The site on this DUF3251 domain-containing protein from Erwinia poses a mixed chemical problem. Its strands present hydrophobic side chains beside polar backbone groups, and a neighbouring loop combines methionine and proline with threonines and acidic residues. A binder has to cover the nonpolar surface without leaving buried polar groups short of partners.

The binder here is a 116-residue nanobody. All structures and binding changes are computed predictions, not measurements.

Target sequence: MLKSQIGDMRLSLSHIESEANGTRAILHFRAAGENTLPAFTARIEWGEMDPTTGKPLQADSQSQAISVADSLLPRSEVTVPLRLSNIAPEQLGYLRVHDVVPQTASPPAATP

Starting nanobody: QVQLQESGGGLVQAGGSLRLSCVASGRISGILLAVWFRQAPGKERKFVAAIKGSRTYYAESVKGRFTISRDNAKNTVHLQMNSLKPEDTAVYYCHSQIDYVEPGYWGKGTQVTVSS

Structure prediction before any mutation:
């Protein structure tokens, strides 16, 4: 369960596959309650897990920003395709989502 | 929303064997990483063994004596402990990461006591 200022969400990661410079995957977001959640931005952090401590290996962690432009309706999901650099699928140990911020509906300044 | 429960601890004589189990319950699609730790009285919690996918990892002090395994159908991780020694006496804790996107969960621990 991801708890955030826009509401609670359930996350999952699927279709984890090797590519030349890392791992591709699909991140799924589902609303946990009955409210529609607004479009949002967030950061993801990923890396290896240290099996001897059960904690992330901080030296290898990386992050990137993501954007979910659609509202998330109850009982539905939205997906974000990911390219996770510098990690093979067998090395991937964790992916955390944080800094969830509602996205104001303004399009990029260069819109027609 | 996930709970881990250890079982299989107890009192055993040196040279004996025990099999610990850690059962995960709740909303679970599988176990990605499972780790056994142990903590002797007055000591820090220490790594014992881990399993991730087909890979296994062991502390040097238990190699050849302990075997970690898992039963994905039952969401259960086992630690087979053979040739037990008094220095293996500790509370054994299960730590399991259920998916990539959540922190791992801890069990409450199970006592293992090895008498000489």

Numbering is sequential along each chain and follows no antibody scheme. At the start, the nanobody's CDR3 meets the target's strands through Q97, Y100 and V101, while its L33, F37, F47 and Y57 surround the target loop from M49 to T53. Each trial makes one nanobody mutation in the parent, the best design so far.

## Trial 1: Y100→F

Y100→F is predicted to bind far more loosely than the parent, which is kept. The tyrosine lies against target L13, I16, L92, G93 and Y94, and its backbone pairs with that of target L95. Phenylalanine lacks only the hydroxyl, yet the variant cannot be placed on the target with confidence. The parent shows no hydrogen bond from that hydroxyl, so the contacts do not explain the loss.

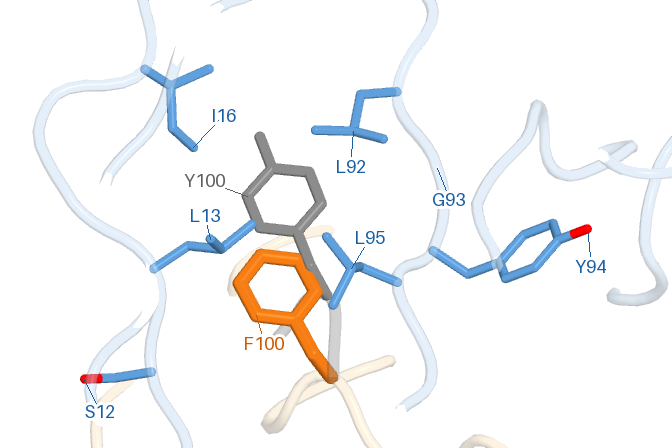
Y100→F, with the old side chain in gray, the new one in orange and target residues, including L13, I16, L92 and Y94, in blue. Here and below, any dashes link polar atoms that lie close in one sampled model; the text counts only contacts that most of the models share.

## Trial 2: V101→Q

V101→Q is expected to impair binding severely and is dropped. Valine rests on target L11 and L95, whereas the glutamine variant has no reliable binding mode. A longer side chain ending in a polar amide is probably a poor match for these leucines.

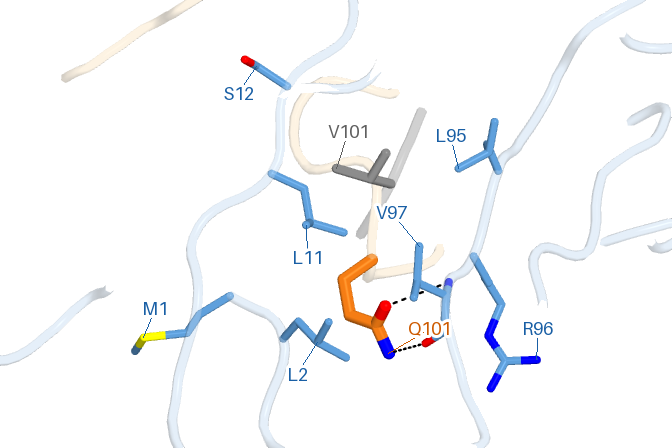
V101→Q, shown with target L11, S12, L95 and their neighbours.

## Trial 3: G53→R

Relative to the parent, G53→R raises predicted affinity and is carried forward. Glycine at this CDR2 position makes no consistent contact, but arginine reaches target E90 and lies against it. Added surface and a positive charge near a glutamate plausibly help. Nanobody K52 gives up its hydrogen bond to the E90 backbone, and nanobody R27 no longer sits near target R10, which may relieve some repulsion.

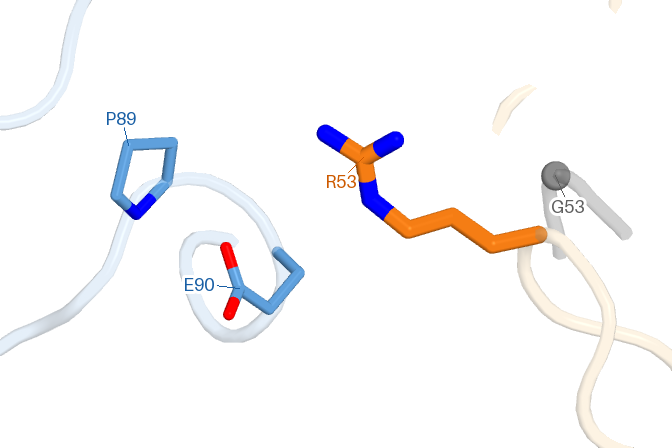
G53→R beside target P89 and E90.

## Trial 4: R53→N

The R53→N variant's computed affinity decreases, so arginine stays. Asparagine replaces the packing against target E90 with a hydrogen bond to its backbone, and the backbone hydrogen bond from nanobody Y100 to target R96 is lost. A short, neutral amide apparently cannot replace the reach or charge of arginine.

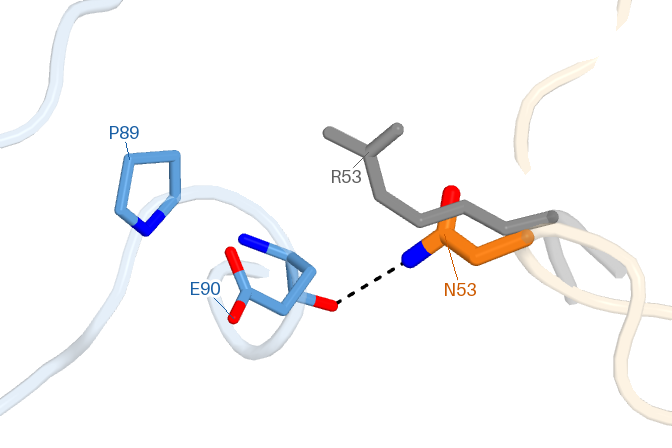
R53→N beside target P89 and E90.

## Trial 5: I28→V

I28→V is predicted to bind more tightly and becomes the new parent. Neither residue makes a lasting contact with the target from this CDR1 position. Elsewhere, nanobody Y100 gains packing against target Y94, while nanobody V101 loses it against target L95. The smaller side chain may let the loops settle differently, but no direct contact accounts for the gain.

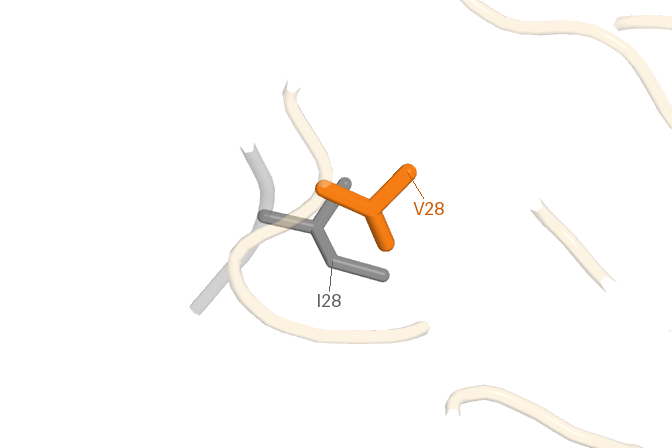
I28→V, with no target residue near enough to be drawn.

## Trial 6: Q97→R

Q97→R is expected to weaken binding greatly and is not kept. Glutamine touches target M49 and hydrogen-bonds to the backbone of target G93. Arginine keeps only the M49 contact, and the links from nanobody F47 to target P51 and nanobody Y100 to target R96 also go. The longer, charged side chain probably cannot meet the backbone as the amide does.

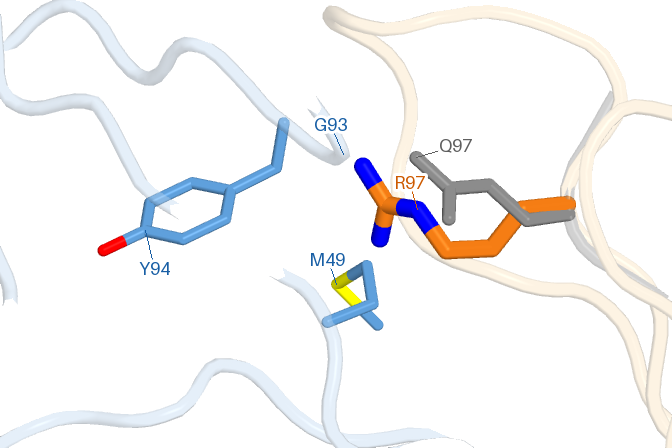
Q97→R among target M49, G93 and Y94.

## Trial 7: A50→E

Against the parent, A50→E sharply lowers modelled affinity and is discarded. The alanine methyl group sits against target P51, and with glutamate no dependable complex emerges. The likely cause is a larger, charged group forced against a nonpolar proline ring, where it would shed water without gaining a partner.

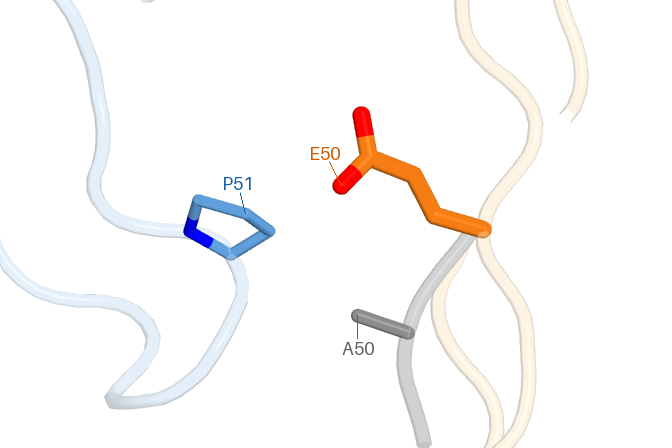
A50→E next to target P51.

## Trial 8: Y57→P

The Y57→P variant's predicted affinity falls steeply, and the parent stands. Tyrosine lies against target P51, a commonly favorable pairing of an aromatic ring with proline. The new residue makes no stable contact, and nanobody A50 also comes away from P51. Besides removing the aromatic ring, proline may distort the CDR2 backbone.

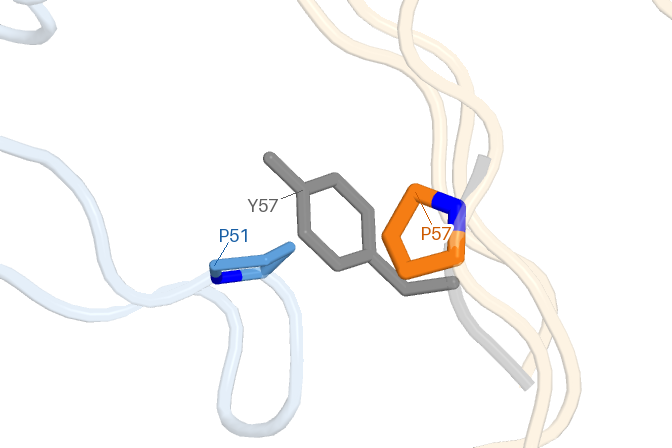
Y57→P next to target P51.

## Trial 9: H95→Y

H95→Y is predicted to bind much more weakly than the parent and is set aside. Histidine hydrogen-bonds to the backbone of target G54. Tyrosine does the same and adds packing there, but nanobody Q97 loses contact with target M49. The larger ring may crowd its neighbours, although these modest changes hardly explain so large a drop.

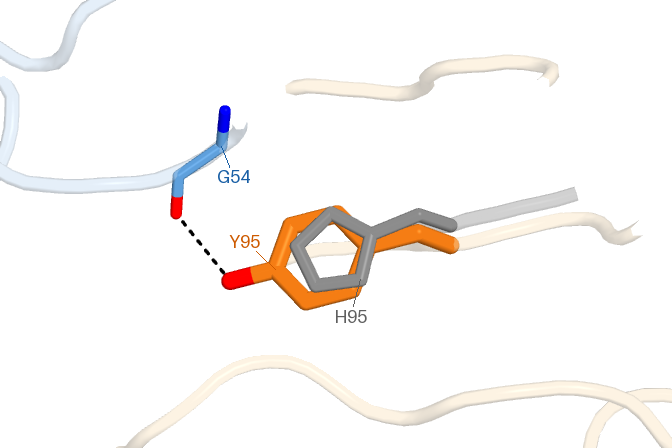
H95→Y next to target G54.

## Trial 10: Y100→V

Y100→V is expected to impair binding, so tyrosine remains. Valine preserves the backbone hydrogen bonds to target L95 and R96 and lies along target L92 to L95, but it does not reach L13 or I16. Nanobody K52 gains a salt bridge to target E48 and nanobody V101 regains target L95, while nanobody F47 leaves target P51. The gains apparently fail to make up for the lost hydrophobic contact.

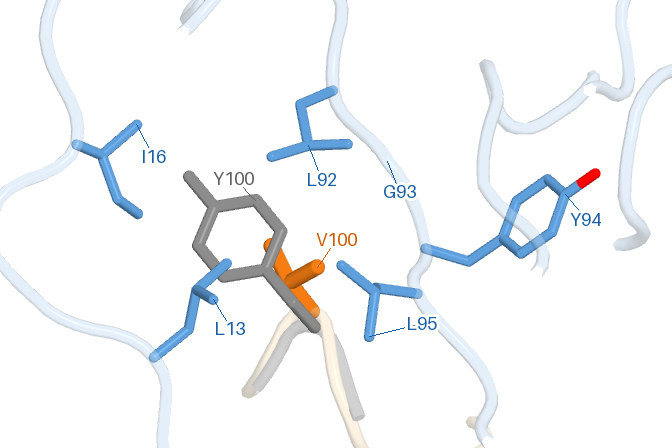
Y100→V with target L13, I16 and L92 to L95.

## Trial 11: L33→R

With the parent as the baseline, L33→R greatly lowers computed affinity and is dropped. Leucine spans target M49 and P51, whereas arginine touches only M49. Nanobody A50 and Q97 also lose their packing on this loop, and nanobody R27 returns to the vicinity of the like-charged target R10. A charge probably disrupts this nonpolar cluster, at a cost that new hydrogen bonds from nanobody K52 to the target backbone do not cover.

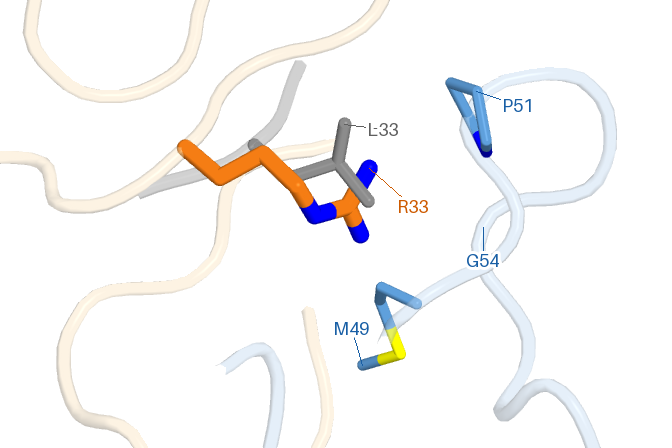
L33→R with target M49, P51 and G54.

## Trial 12: Q97→F

The Q97→F variant's predicted affinity decreases greatly, and glutamine is retained. Phenylalanine contacts target M49 and G54, but its ring cannot hydrogen-bond to G93. The bonds from nanobody H95 to target G54 and nanobody Y100 to target R96 disappear too. Both arginine and phenylalanine keep M49 and lose G93, which suggests that the amide's hydrogen bond, its smaller size or both are important.

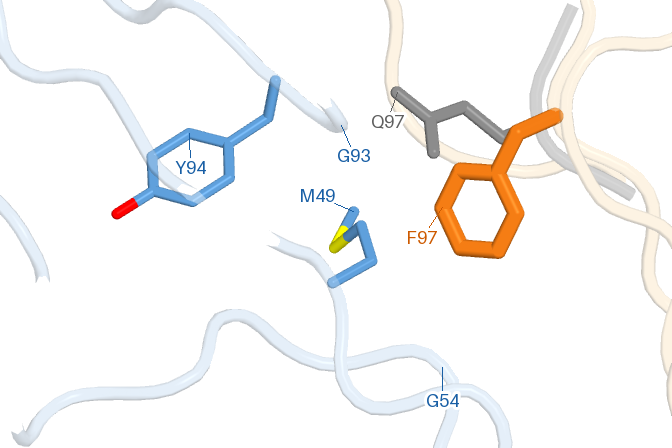
Q97→F among target M49, G54, G93 and Y94.

## Trial 13: Y100→L

Y100→L is modelled as a far looser binder than the parent and is not adopted. Leucine keeps the backbone hydrogen bonds and touches target L13, L92 and G93, but misses I16 and Y94. Nanobody F47, H95 and Q97 also lose contacts with the target loop. Neither a plain aromatic ring nor an aliphatic side chain has matched tyrosine, and the contacts do not clearly show why valine, the smallest replacement, costs least.

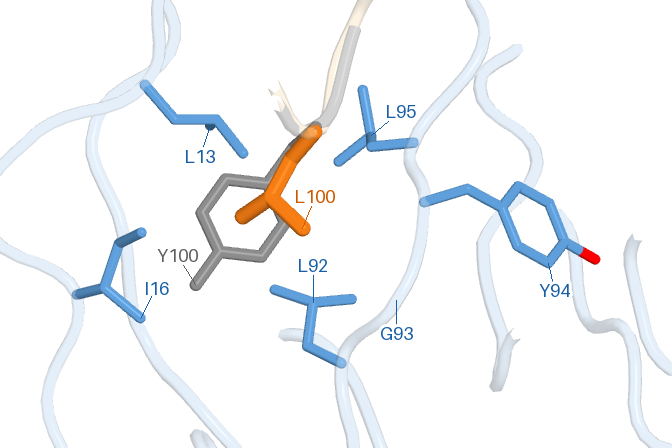
Y100→L with target L13, I16 and L92 to L95.

## Trial 14: V35→F

V35→F is expected to damage binding badly and is discarded. Valine only grazes target P51 and G54. Phenylalanine presses against both and against M49, and the nanobody shifts on the target. New contacts form elsewhere, but nanobody L33 loses M49 and P51, and nanobody A50 loses P51. The ring seems to act as a wedge that displaces existing packing.

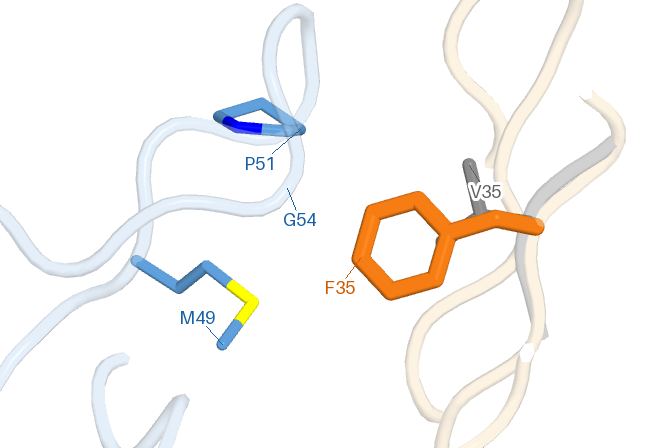
V35→F with target M49, P51 and G54, the old binder superimposed on the new pose.

## Trial 15: E102→Y

Compared with the parent, E102→Y lowers predicted affinity by a wide margin and is not kept. Glutamate has only marginal contact with target M1 and R96. Tyrosine lies against target M49, P56, Y94 and R96 and pairs its backbone with L95. However, nanobody Q97 loses its bond to target G93, and nanobody Y100 loses target Y94 and R96. The new contacts probably come at the expense of a better CDR3 arrangement.

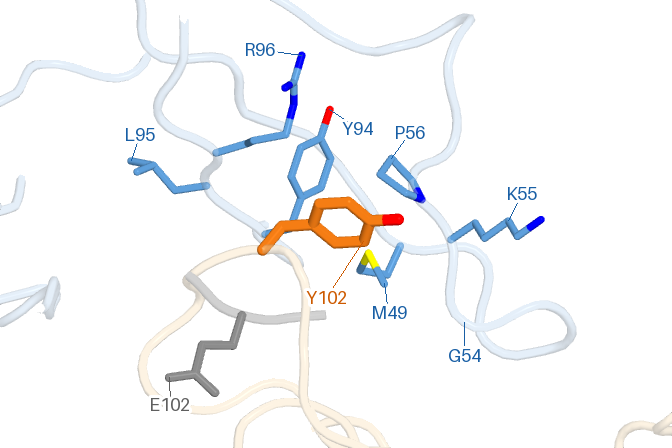
E102→Y with target residues including M49, P56, Y94, L95 and R96.

## Trial 16: R53→Y

The R53→Y variant's computed affinity drops sharply, leaving the parent in place. Arginine lies against target E90, while the tyrosine variant yields no trustworthy placement. Together with the asparagine result, this suggests that the position suits a long, flexible, positive side chain, and that bulk or polarity alone is insufficient.

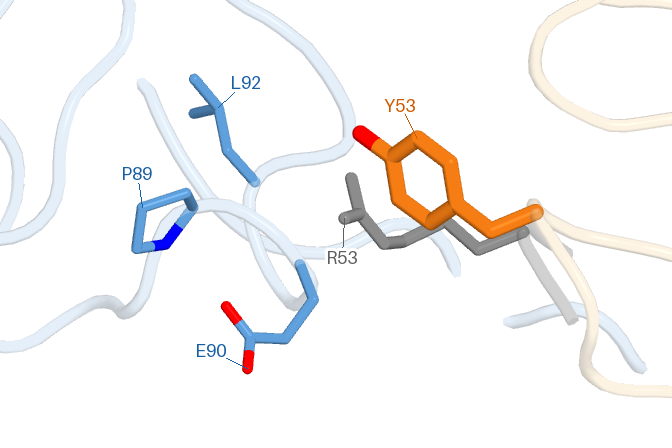
R53→Y beside target P89, E90 and L92.

## Trial 17: Y57→N

Y57→N is predicted to bind far less tightly than the parent and is dropped. Asparagine does not sustain the tyrosine's contact with target P51, and nanobody L33 loses P51 as well, although nanobody K52 gains a bond to the backbone of target E90. Since asparagine and proline both fare poorly, loss of the aromatic ring is a simpler explanation than backbone distortion alone.

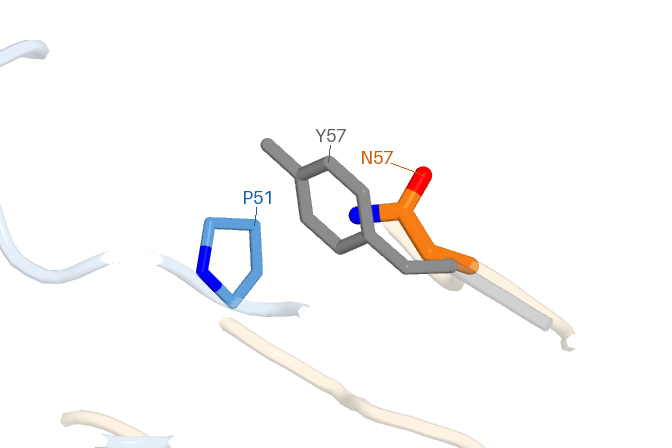
Y57→N next to target P51.

## Trial 18: G104→P

G104→P is expected to improve binding and is carried forward. Glycine has no persistent contact, whereas proline settles against target M49. The gain comes despite the loss of contacts from nanobody F47 to target P51 and nanobody H95 to target G54. Proline offers the methionine a nonpolar surface and may also stiffen CDR3, reducing the cost of ordering the loop.

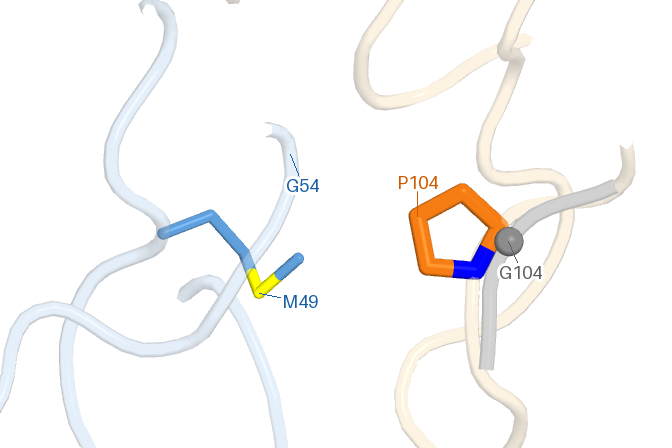
G104→P with target M49 and G54.

## Trial 19: P104→T

Relative to the new parent, P104→T lowers predicted affinity, so proline stays. Threonine only brushes target M49 and G54. Nanobody H95 and V101 gain packing on target G54 and L95, respectively, but nanobody Y100 loses its bond to target R96. The result is consistent with a benefit from proline's M49 contact, its rigidity or both.

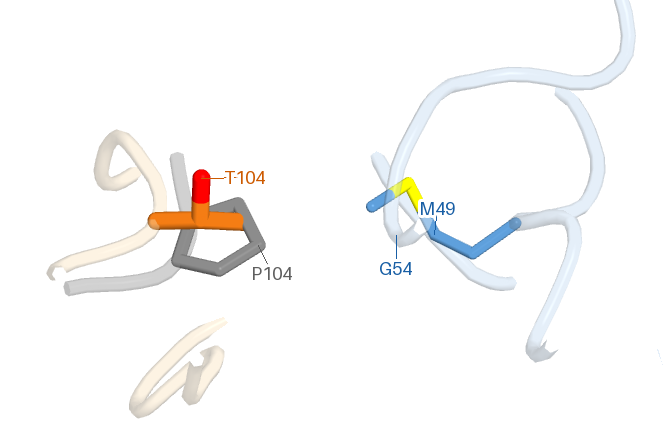
P104→T with target M49 and G54.

## The final design and what the target favors

The best design combines I28→V, G53→R and G104→P. It is predicted to bind far better than the starting nanobody, and its interface is modelled with confidence.

Final nanobody: QVQLQESGGGLVQAGGSLRLSCVASGRVSGILLAVWFRQAPGKERKFVAAIKRSRTYYAESVKGRFTISRDNAKNTVHLQMNSLKPEDTAVYYCHSQIDYVEPPYWGKGTQVTVSS

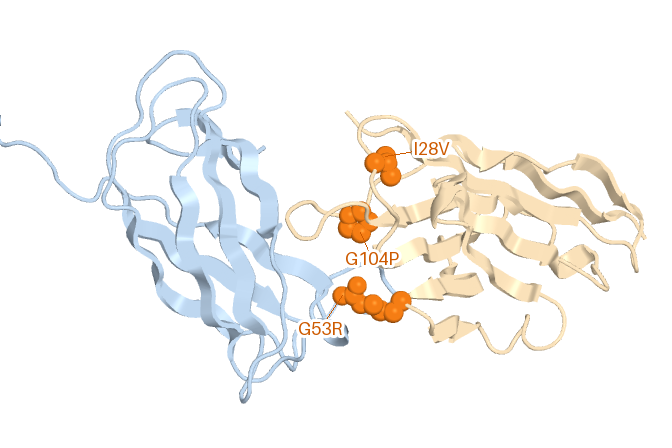
The final complex, with the target in pale blue, the nanobody in pale orange and the side chains that differ from the start as orange spheres.

Along the target's strands, the predictions favor tyrosine at nanobody position 100, where it covers target L13, I16, L92 and G93 while its backbone bonds to L95 and R96. Beside it they favor a compact hydrophobic V101 against target L11, and Q97, whose amide bonds to the backbone of target G93.

Around the target loop, they favor close, largely nonpolar packing. Target M49 is covered by nanobody L33, Q97 and P104, and target P51 by nanobody L33, K52, a small A50 and an aromatic Y57. Framework residues F47 and F37 rest on target T52 and T53, though neither is tested by mutation. At nanobody position 53 the preferred residue is arginine, which in the final complex lies against target E90 and hydrogen-bonds to the backbones of P89, E90 and L92. Valine is favored over isoleucine at nanobody position 28, apparently for indirect reasons.

The predictions disfavor large charged residues at nanobody positions 33 and 50, a polar amide at 101, loss of the tyrosine at 57 or 100, and added bulk at 35, 95, 97 or 102. A larger side chain that gains contacts of its own can still lower predicted affinity, so each mutation is best judged by its effect on the whole interface.